# Designing a nanobody against a bacterial dodecin domain

An arginine stands on a helix of the target, a bacterial dodecin domain-containing protein. Its charged tip can pair with acids, while its long stem offers a surface for greasy side chains. The binding site spans this helix and the neighbouring strands.

Target sequence: MTIARVTEISATSPDSFDDAAKQGIERASKTLRGIKSAWIKDQNVMVEDGKITEFKVNLSVTFVLDD

Starting nanobody: DVQLVESGGGLVQAGGSLRVSCAASGRTSSILTMGWFRQAPGKEREFVAAIKWSDGSTYYADSVKGRFTISRDSAKNTVYLQMNSLKPEDTAVYYCAAAKFSHSGGQFPEDEFDYWGQGTQVTVSS

Structure prediction before any mutation:
Amino acid sequence: MTIARVTEISATSPDSFDDAAKQGIERASKTLRGIKSAWIKDQNVMVEDGKITEFKVNLSVTFVLDD
Amino acid sequence: DVQLVESGGGLVQAGGSLRVSCAASGRTSSILTMGWFRQAPGKEREFVAAIKWSDGSTYYADSVKGRFTISRDSAKNTVYLQMNSLKPEDTAVYYCAAAKFSHSGGQFPEDEFDYWGQGTQVTVSS
């Protein structure tokens, strides 16, 4: 990596943590070029009536700056 | 499925104040950010204000800083936009928007938002 930077994102999904992460990275890629990796900082679920209703991920996204 | 309904628009004299509201229903636990955009006749829709659900942080477009205040009532899943010192340039349809995404930065492009209300008209007469 020539220059790497890190930014944080969050995303939710009704289906899974995997889907939340996929959608989060997809959304971030619209404004961030050169995304190389993401560290999953934490995972949370929302619960109603004893059932999980949302999956939330917080990601630390590493990207590389172009010229 | 999140539904957003705006209310509170209307006609107001320049220098006056108006508060618009946005009530969210449906899968509201999915929301990480809510905000307001506006579209004046013949112009592109532009960002006005946002509030992040996690910590209550607020963000404003430069053109409205010091005059507009975004706030929320999490018990009712409602956000408000208090608009003070209104100018004719503030005339627009105001849209509420919500996102299943949050970024640590202070930029809010409209394509980051998943859900949109139908808009409420605010008209500021000179």
């Amino acid at each position: 990596m020539t220059i790497a930077r890190v930014t944080e994102i969050s995303a939710t999904s009704p289906d899974s943590f995997d889907d939340a992460a996929k959608q989060g990275i997809e959304r971030a890629s619209k404004t961030l070029r050169g995304i190389k990796s993401a560290w999953i900082k934490d995972q949370n679920v929302m619960v109603e009536d004893g059932k999980i209703t949302e999956f939330k991920v917080n990601l630390s996204v590493t990207f590389v700056l172009d010229d | 499925d999140v539904q957003l309904v705006e209310s509170g628009g209307g006609l107001v004299q320049a220098g006056g104040s108006l508060r618009v509201s946005c009530a969210a229903s449906g899968r509201t636990s999915s929301i990480l950010t809510m905000g307001w955009f506006r579209q004046a006749p013949g112009k592109e829709r532009e960002f006005v204000a946002a509030i992040k659900w996690s910590d209550g942080s607020t963000y404003y477009a430069d053109s409205v800083k010091g005059r507009f205040t975004i706030s929320r009532d999490s018990a009712k899943n409602t956000v408000y936009l208090q608009m003070n010192s209104l100018k004719p340039e503030d005339t627009a349809v105001y849209y509420c928007a919500a996102a299943k995404f949050s970024h640590s930065g202070g930029q809010f492009p409209e394509d980051e938002f998943d859900y949109w209300g139908q808009g409420t008209q605010v008209t500021v007469s000179s």

All structures and binding outcomes here are computed, not measured. Numbering runs sequentially along each chain, with no antibody scheme.

The binder reaches the target through its CDR1 and CDR3 loops, and each chain has its own R27. Every design is compared with the parent sequence, the best so far, which changes only when a design improves on it.

## F101L + F113Y

Does F101L + F113Y represent an improvement in predicted binding?

Result: No, a large regression. In CDR3, F101 lies against target I9, G24, R27 and A28, whereas F113 only grazes target R27. The variant cannot be placed reliably. Leucine may cover the patch poorly, but this design cannot separate the substitutions.

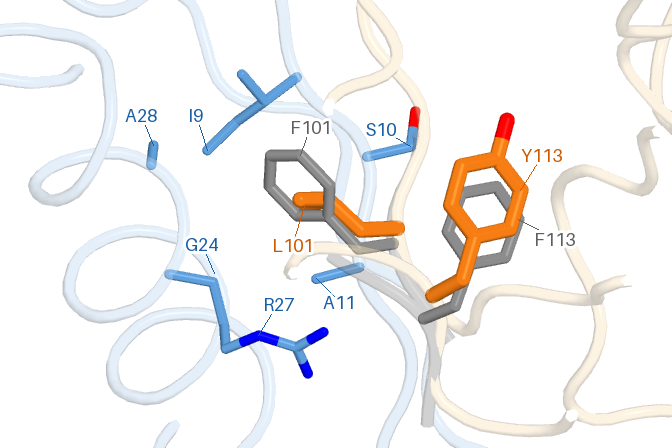
F101L + F113Y near target I9, G24, R27 and A28, with old side chains gray, new ones orange and target residues blue. Only one of the repeated predictions is pictured each time, with dashes for its possible hydrogen bonds; only those that persist from model to model count as bonds in the text.

## R27I

If you try R27I in the binder, what outcome would you anticipate?

Result: A predicted decline. In CDR1, the arginine hydrogen-bonds to the backbone of target T53 and forms a salt bridge with target E54. Isoleucine can do neither, and its modelled position is uncertain.

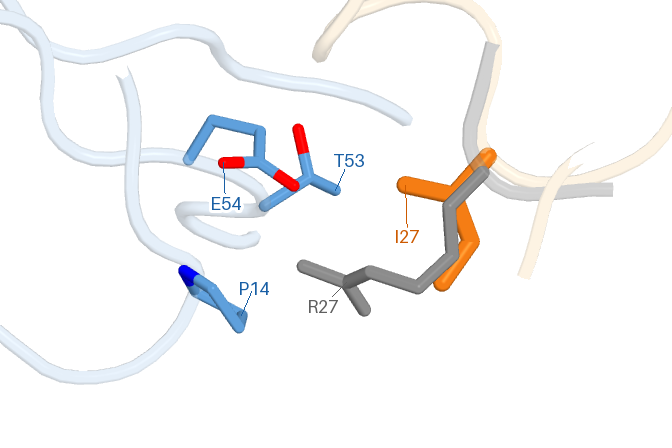
R27I near target P14, T53 and E54.

## F101Y

Does the F101Y variant hold on to the target more tightly?

Result: Seemingly not; its predicted grip stays similar. Tyrosine covers target I9, G24, R27 and A28 just as phenylalanine does, suggesting that the ring matters and the hydroxyl adds little.

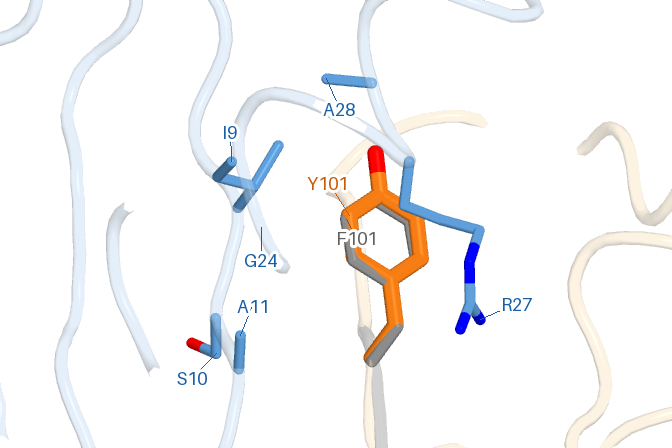
F101Y near target I9, G24, R27 and A28.

## R27N

Is R27N an improvement in the binder?

Result: No, a predicted regression. Asparagine touches and hydrogen-bonds to target E54, but the salt bridge and the bond to target T53 disappear. Polarity apparently cannot replace arginine's reach and charge.

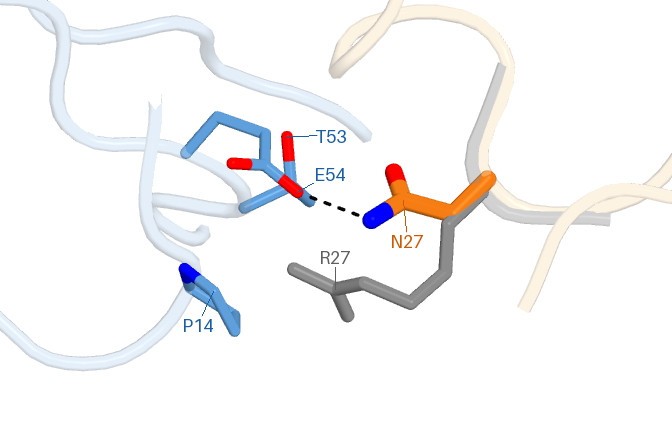
R27N near target P14, T53 and E54.

## H103Q

What would you expect from H103Q?

Result: A predicted improvement. Glutamine keeps this CDR3 position's contact with target I9 and adds a hydrogen bond to T31 on the target helix, a plausible source of the gain. Binder S104 also trades its bond to target T7 for one to the target E8 backbone. H103Q joins the parent sequence.

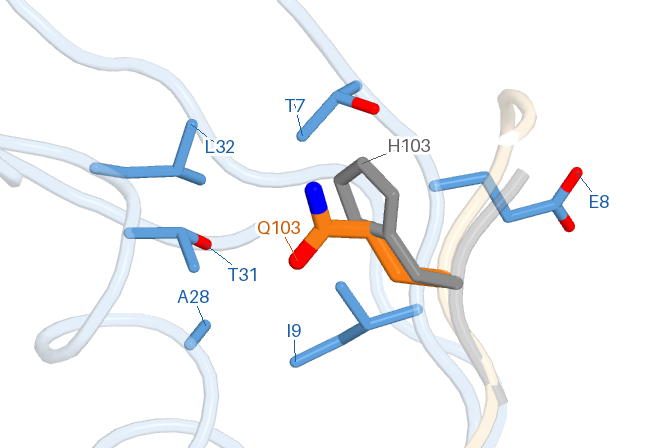
H103Q near target I9, A28 and T31.

## S30K

Does S30K give a tighter hold?

Result: Seemingly not; the predicted grip loosens greatly. In CDR1, S30 rests against target E54 while its backbone bonds to target T12. Lysine keeps these contacts and adds a salt bridge with E54, so the contacts do not explain the loss.

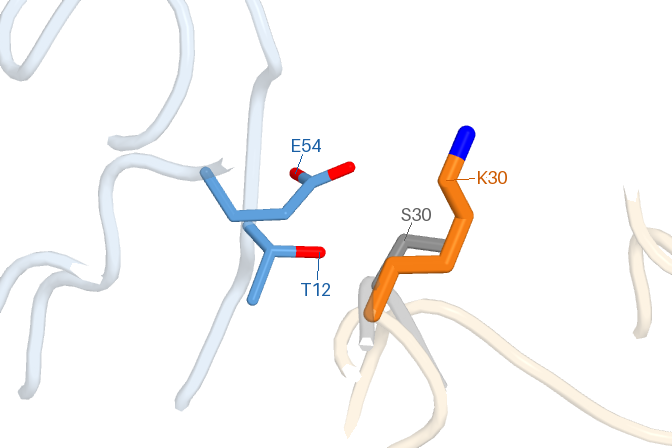
S30K near target T12 and E54.

## S30L + L32I

Does S30L + L32I improve binding?

Result: No, a predicted regression. L30 keeps the backbone bond to target T12 but leaves target E54 for S13 and P14. I32 still touches target S10, A11 and T12, but loses K56. Binder R27 also loses its salt bridge. Either substitution could be responsible.

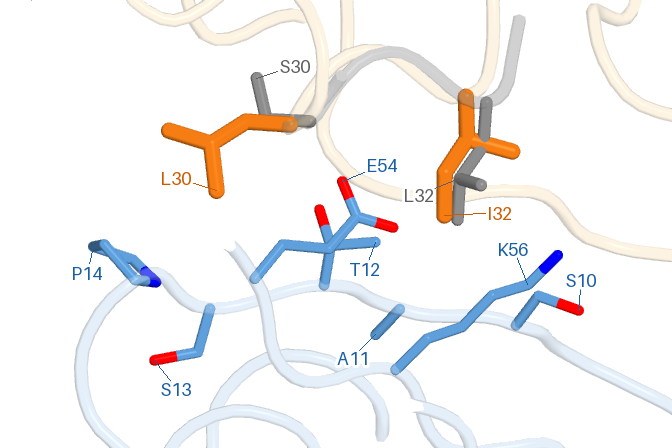
S30L + L32I near target S10, T12, P14, E54 and K56.

## S30T

What outcome would you anticipate for S30T?

Result: A predicted decline. Threonine retains serine's contacts and adds hydrogen bonds to target T12 and E54. Every larger residue tried here fares worse, so space or loop shape may matter more than extra bonds.

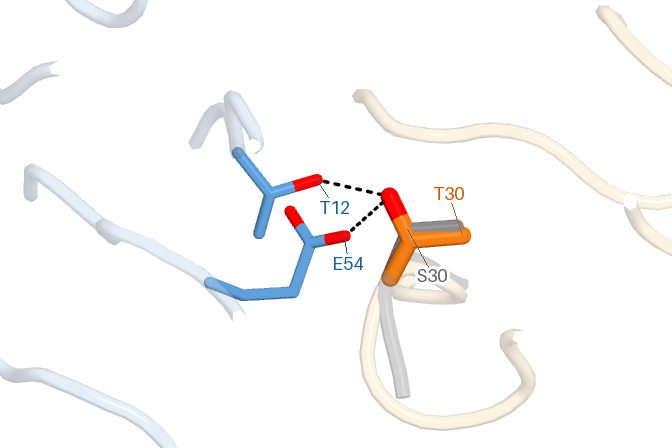
S30T near target T12 and E54.

## E112L

Does the E112L variant hold on more tightly?

Result: Seemingly yes, by prediction. Like glutamate, leucine at this CDR3 position lies against target R27 and bonds to it through the backbone. The contacts hardly explain the gain, though an uncharged side chain may sit more easily along the arginine's stem. E112L is carried forward.

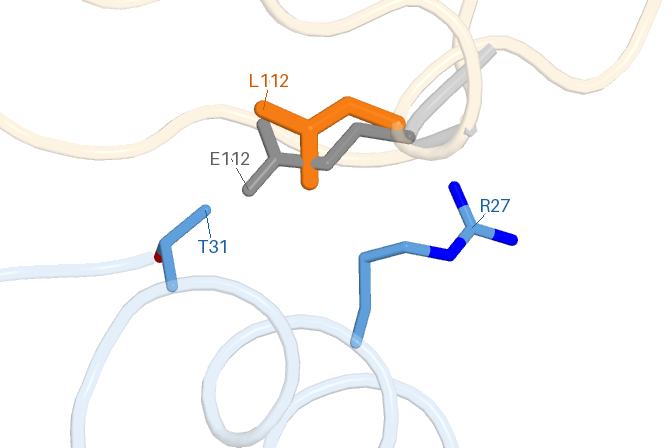
E112L near target R27 and T31.

## K100R + S104D

Does K100R + S104D represent an improvement?

Result: Yes, a predicted improvement. R100 keeps lysine's backbone pairing with target T12, adds another hydrogen bond to that backbone and forms a salt bridge with target E54. D104 gives up serine's bonds to target E8 and brings a like charge near it, while binder Q103 slips off target I9. The arginine's chemistry looks more favorable, but neither substitution is tested alone. Both enter the parent sequence.

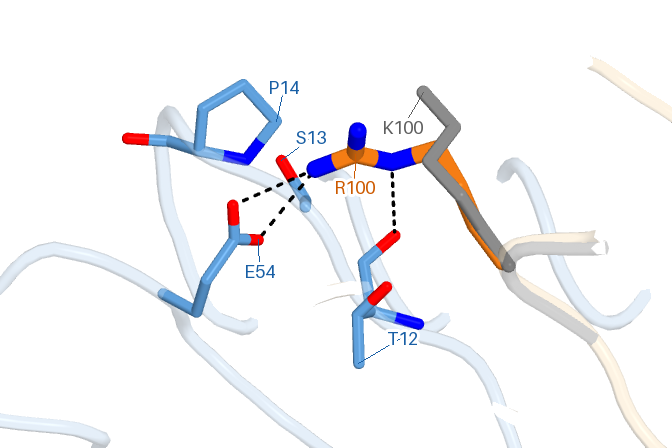
K100R near target T12, S13, P14 and E54.

## S29R + F113Y

If you try S29R + F113Y, what would you expect?

Result: Essentially no predicted change. In CDR1, R29 keeps serine's contact with target M46 and bonds to the target V47 backbone. Y113, like phenylalanine, only brushes target R27. Its apparent harmlessness here points toward F101L as the cause of the earlier loss.

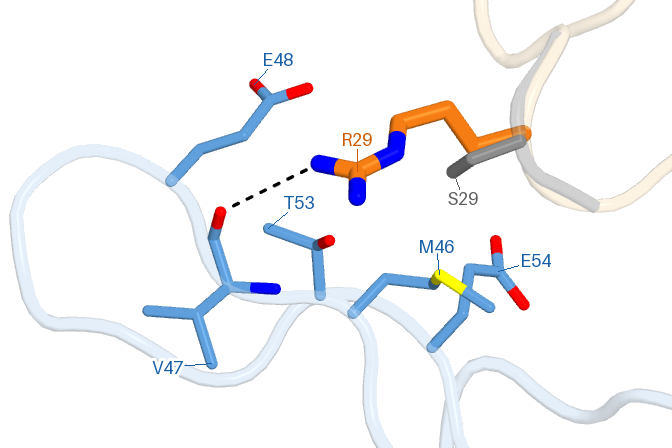
S29R near target M46, V47 and E48.

## S29R

Does S29R alone tighten the hold?

Result: Seemingly not; the predicted grip stays similar. Arginine again touches target M46 and bonds to V47, now adding a salt bridge with target E48. At the edge of the site, water may compete for such interactions.

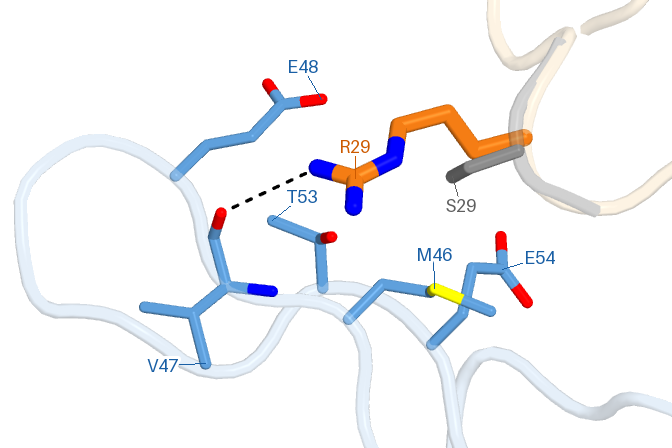
S29R near target M46, V47 and E48.

## L112T

Is L112T an improvement?

Result: No; predicted binding is neither better nor worse. Threonine preserves leucine's contacts with target R27 and also touches target K30. Being uncharged may matter more here than being leucine.

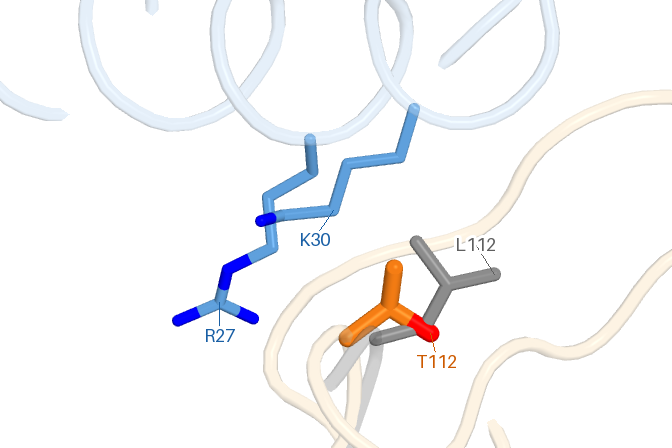
L112T near target R27 and K30.

## A99S

What would you anticipate from A99S?

Result: Essentially no predicted change. This CDR3 alanine has no lasting target contact, whereas serine hydrogen-bonds to target R27. That bond may only repay the cost of displacing water.

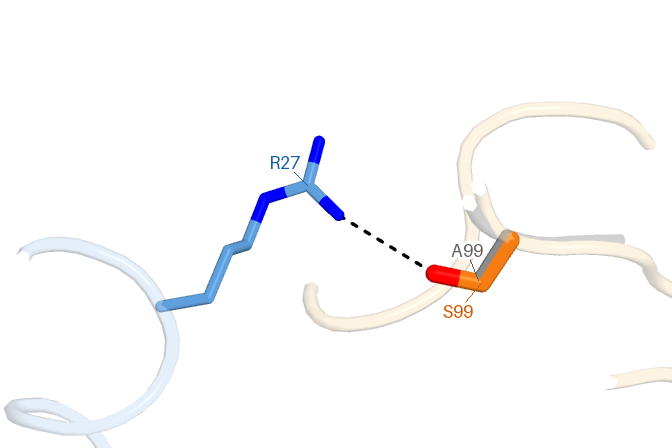
A99S near target R27.

## F101K

Does the F101K variant grip more tightly?

Result: Seemingly not; the predicted grip loosens greatly, and no dependable bound arrangement emerges. Lysine removes the ring from a largely nonpolar patch and would probably place a positive charge near target R27.

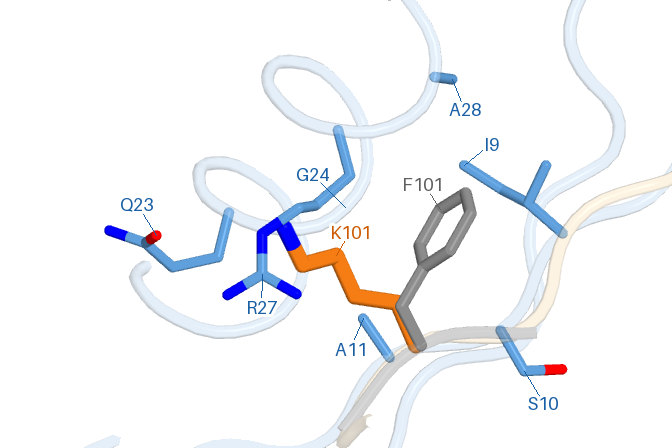
F101K laid onto the earlier design's pose, near target I9, G24, R27 and A28.

## D104H

Does D104H improve binding?

Result: No, a predicted regression. Histidine removes the like charge beside target E8 and restores backbone pairing with it. However, binder R100 loses its salt bridge with target E54 and approaches the positive target R27. A local repair may thus unsettle the rest of CDR3.

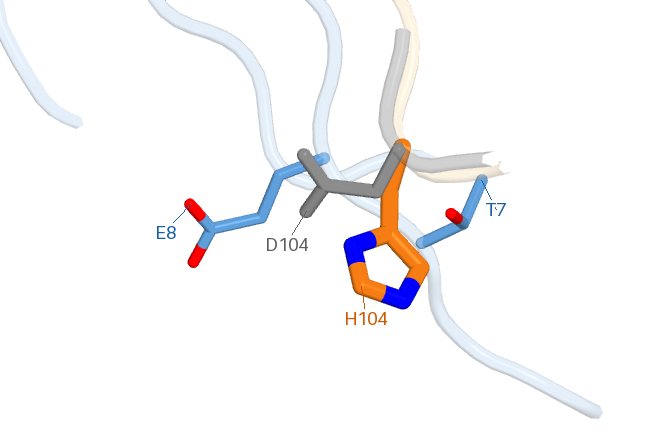
D104H near target T7 and E8.

## D111Y

What outcome would you expect for D111Y?

Result: A predicted decline. In CDR3, D111 touches target K30 and forms a salt bridge with it. Tyrosine lies against target K30 and T31 and bonds to the K30 backbone, while binder P109 loses contact with T31. The ring apparently cannot make up for the missing charge pair.

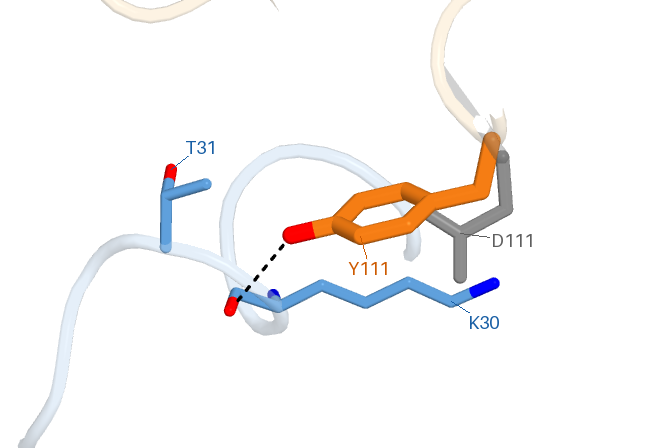
D111Y near target K30 and T31.

## R27Y + Q103R

Does R27Y + Q103R give the binder a tighter hold?

Result: Seemingly not; the predicted grip loosens greatly. Y27 touches target T53 and E54 and keeps the bond to the T53 backbone, but loses the salt bridge. Q103 only skims the target in this parent sequence, whereas R103 touches target I9 and L32 and bonds to T31. Binder S29 leaves target M46, and R100 loses its added bond to target T12. The loss fits the other replacements of binder R27, though Q103R may contribute.

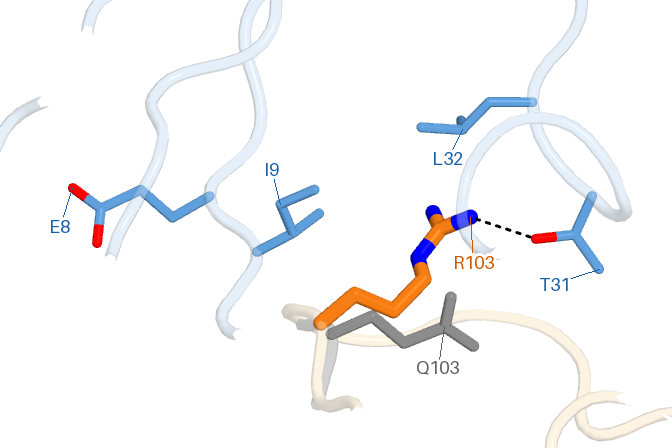
Q103R near target E8, I9, T31 and L32.

## The resulting nanobody

The best design carries K100R + H103Q + S104D + E112L. It is predicted to bind far better than the start, with a confidently modelled interface.

Final sequence: DVQLVESGGGLVQAGGSLRVSCAASGRTSSILTMGWFRQAPGKEREFVAAIKWSDGSTYYADSVKGRFTISRDSAKNTVYLQMNSLKPEDTAVYYCAAARFSQDGGQFPEDLFDYWGQGTQVTVSS

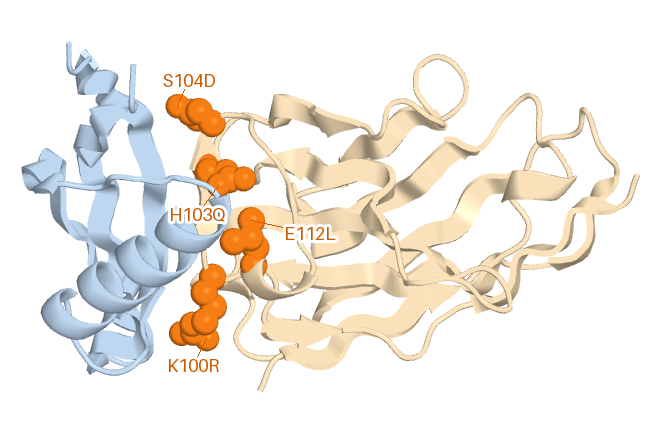
The whole final complex, with the target pale blue, the binder pale orange and side chains that differ from the start as orange spheres.

## What this target wants

The predictions favor an aromatic ring at binder position 101, either phenylalanine or tyrosine, over target I9, G24, R27 and A28. On either side, the backbones of binder residues 100 and 102 pair with the target strand at T12 and S10, and binder L32 lies against that same strand.

They also favor matched charges: binder R27 and R100 facing target E54, binder D111 facing target K30, and binder D114, never varied, facing target R27. Support for R100 comes only together with D104. Serine suits binder position 30, glutamine suits 103, and an uncharged leucine or threonine suits 112.

The substitutions to avoid, by these predictions, are those that remove the ring at binder position 101, enlarge 30, strip the charge from 27 or 111, or put histidine at 104. Extra polar contacts from 29 and 99 bring no computed gain, so a new bond on the model is not enough to make a design better.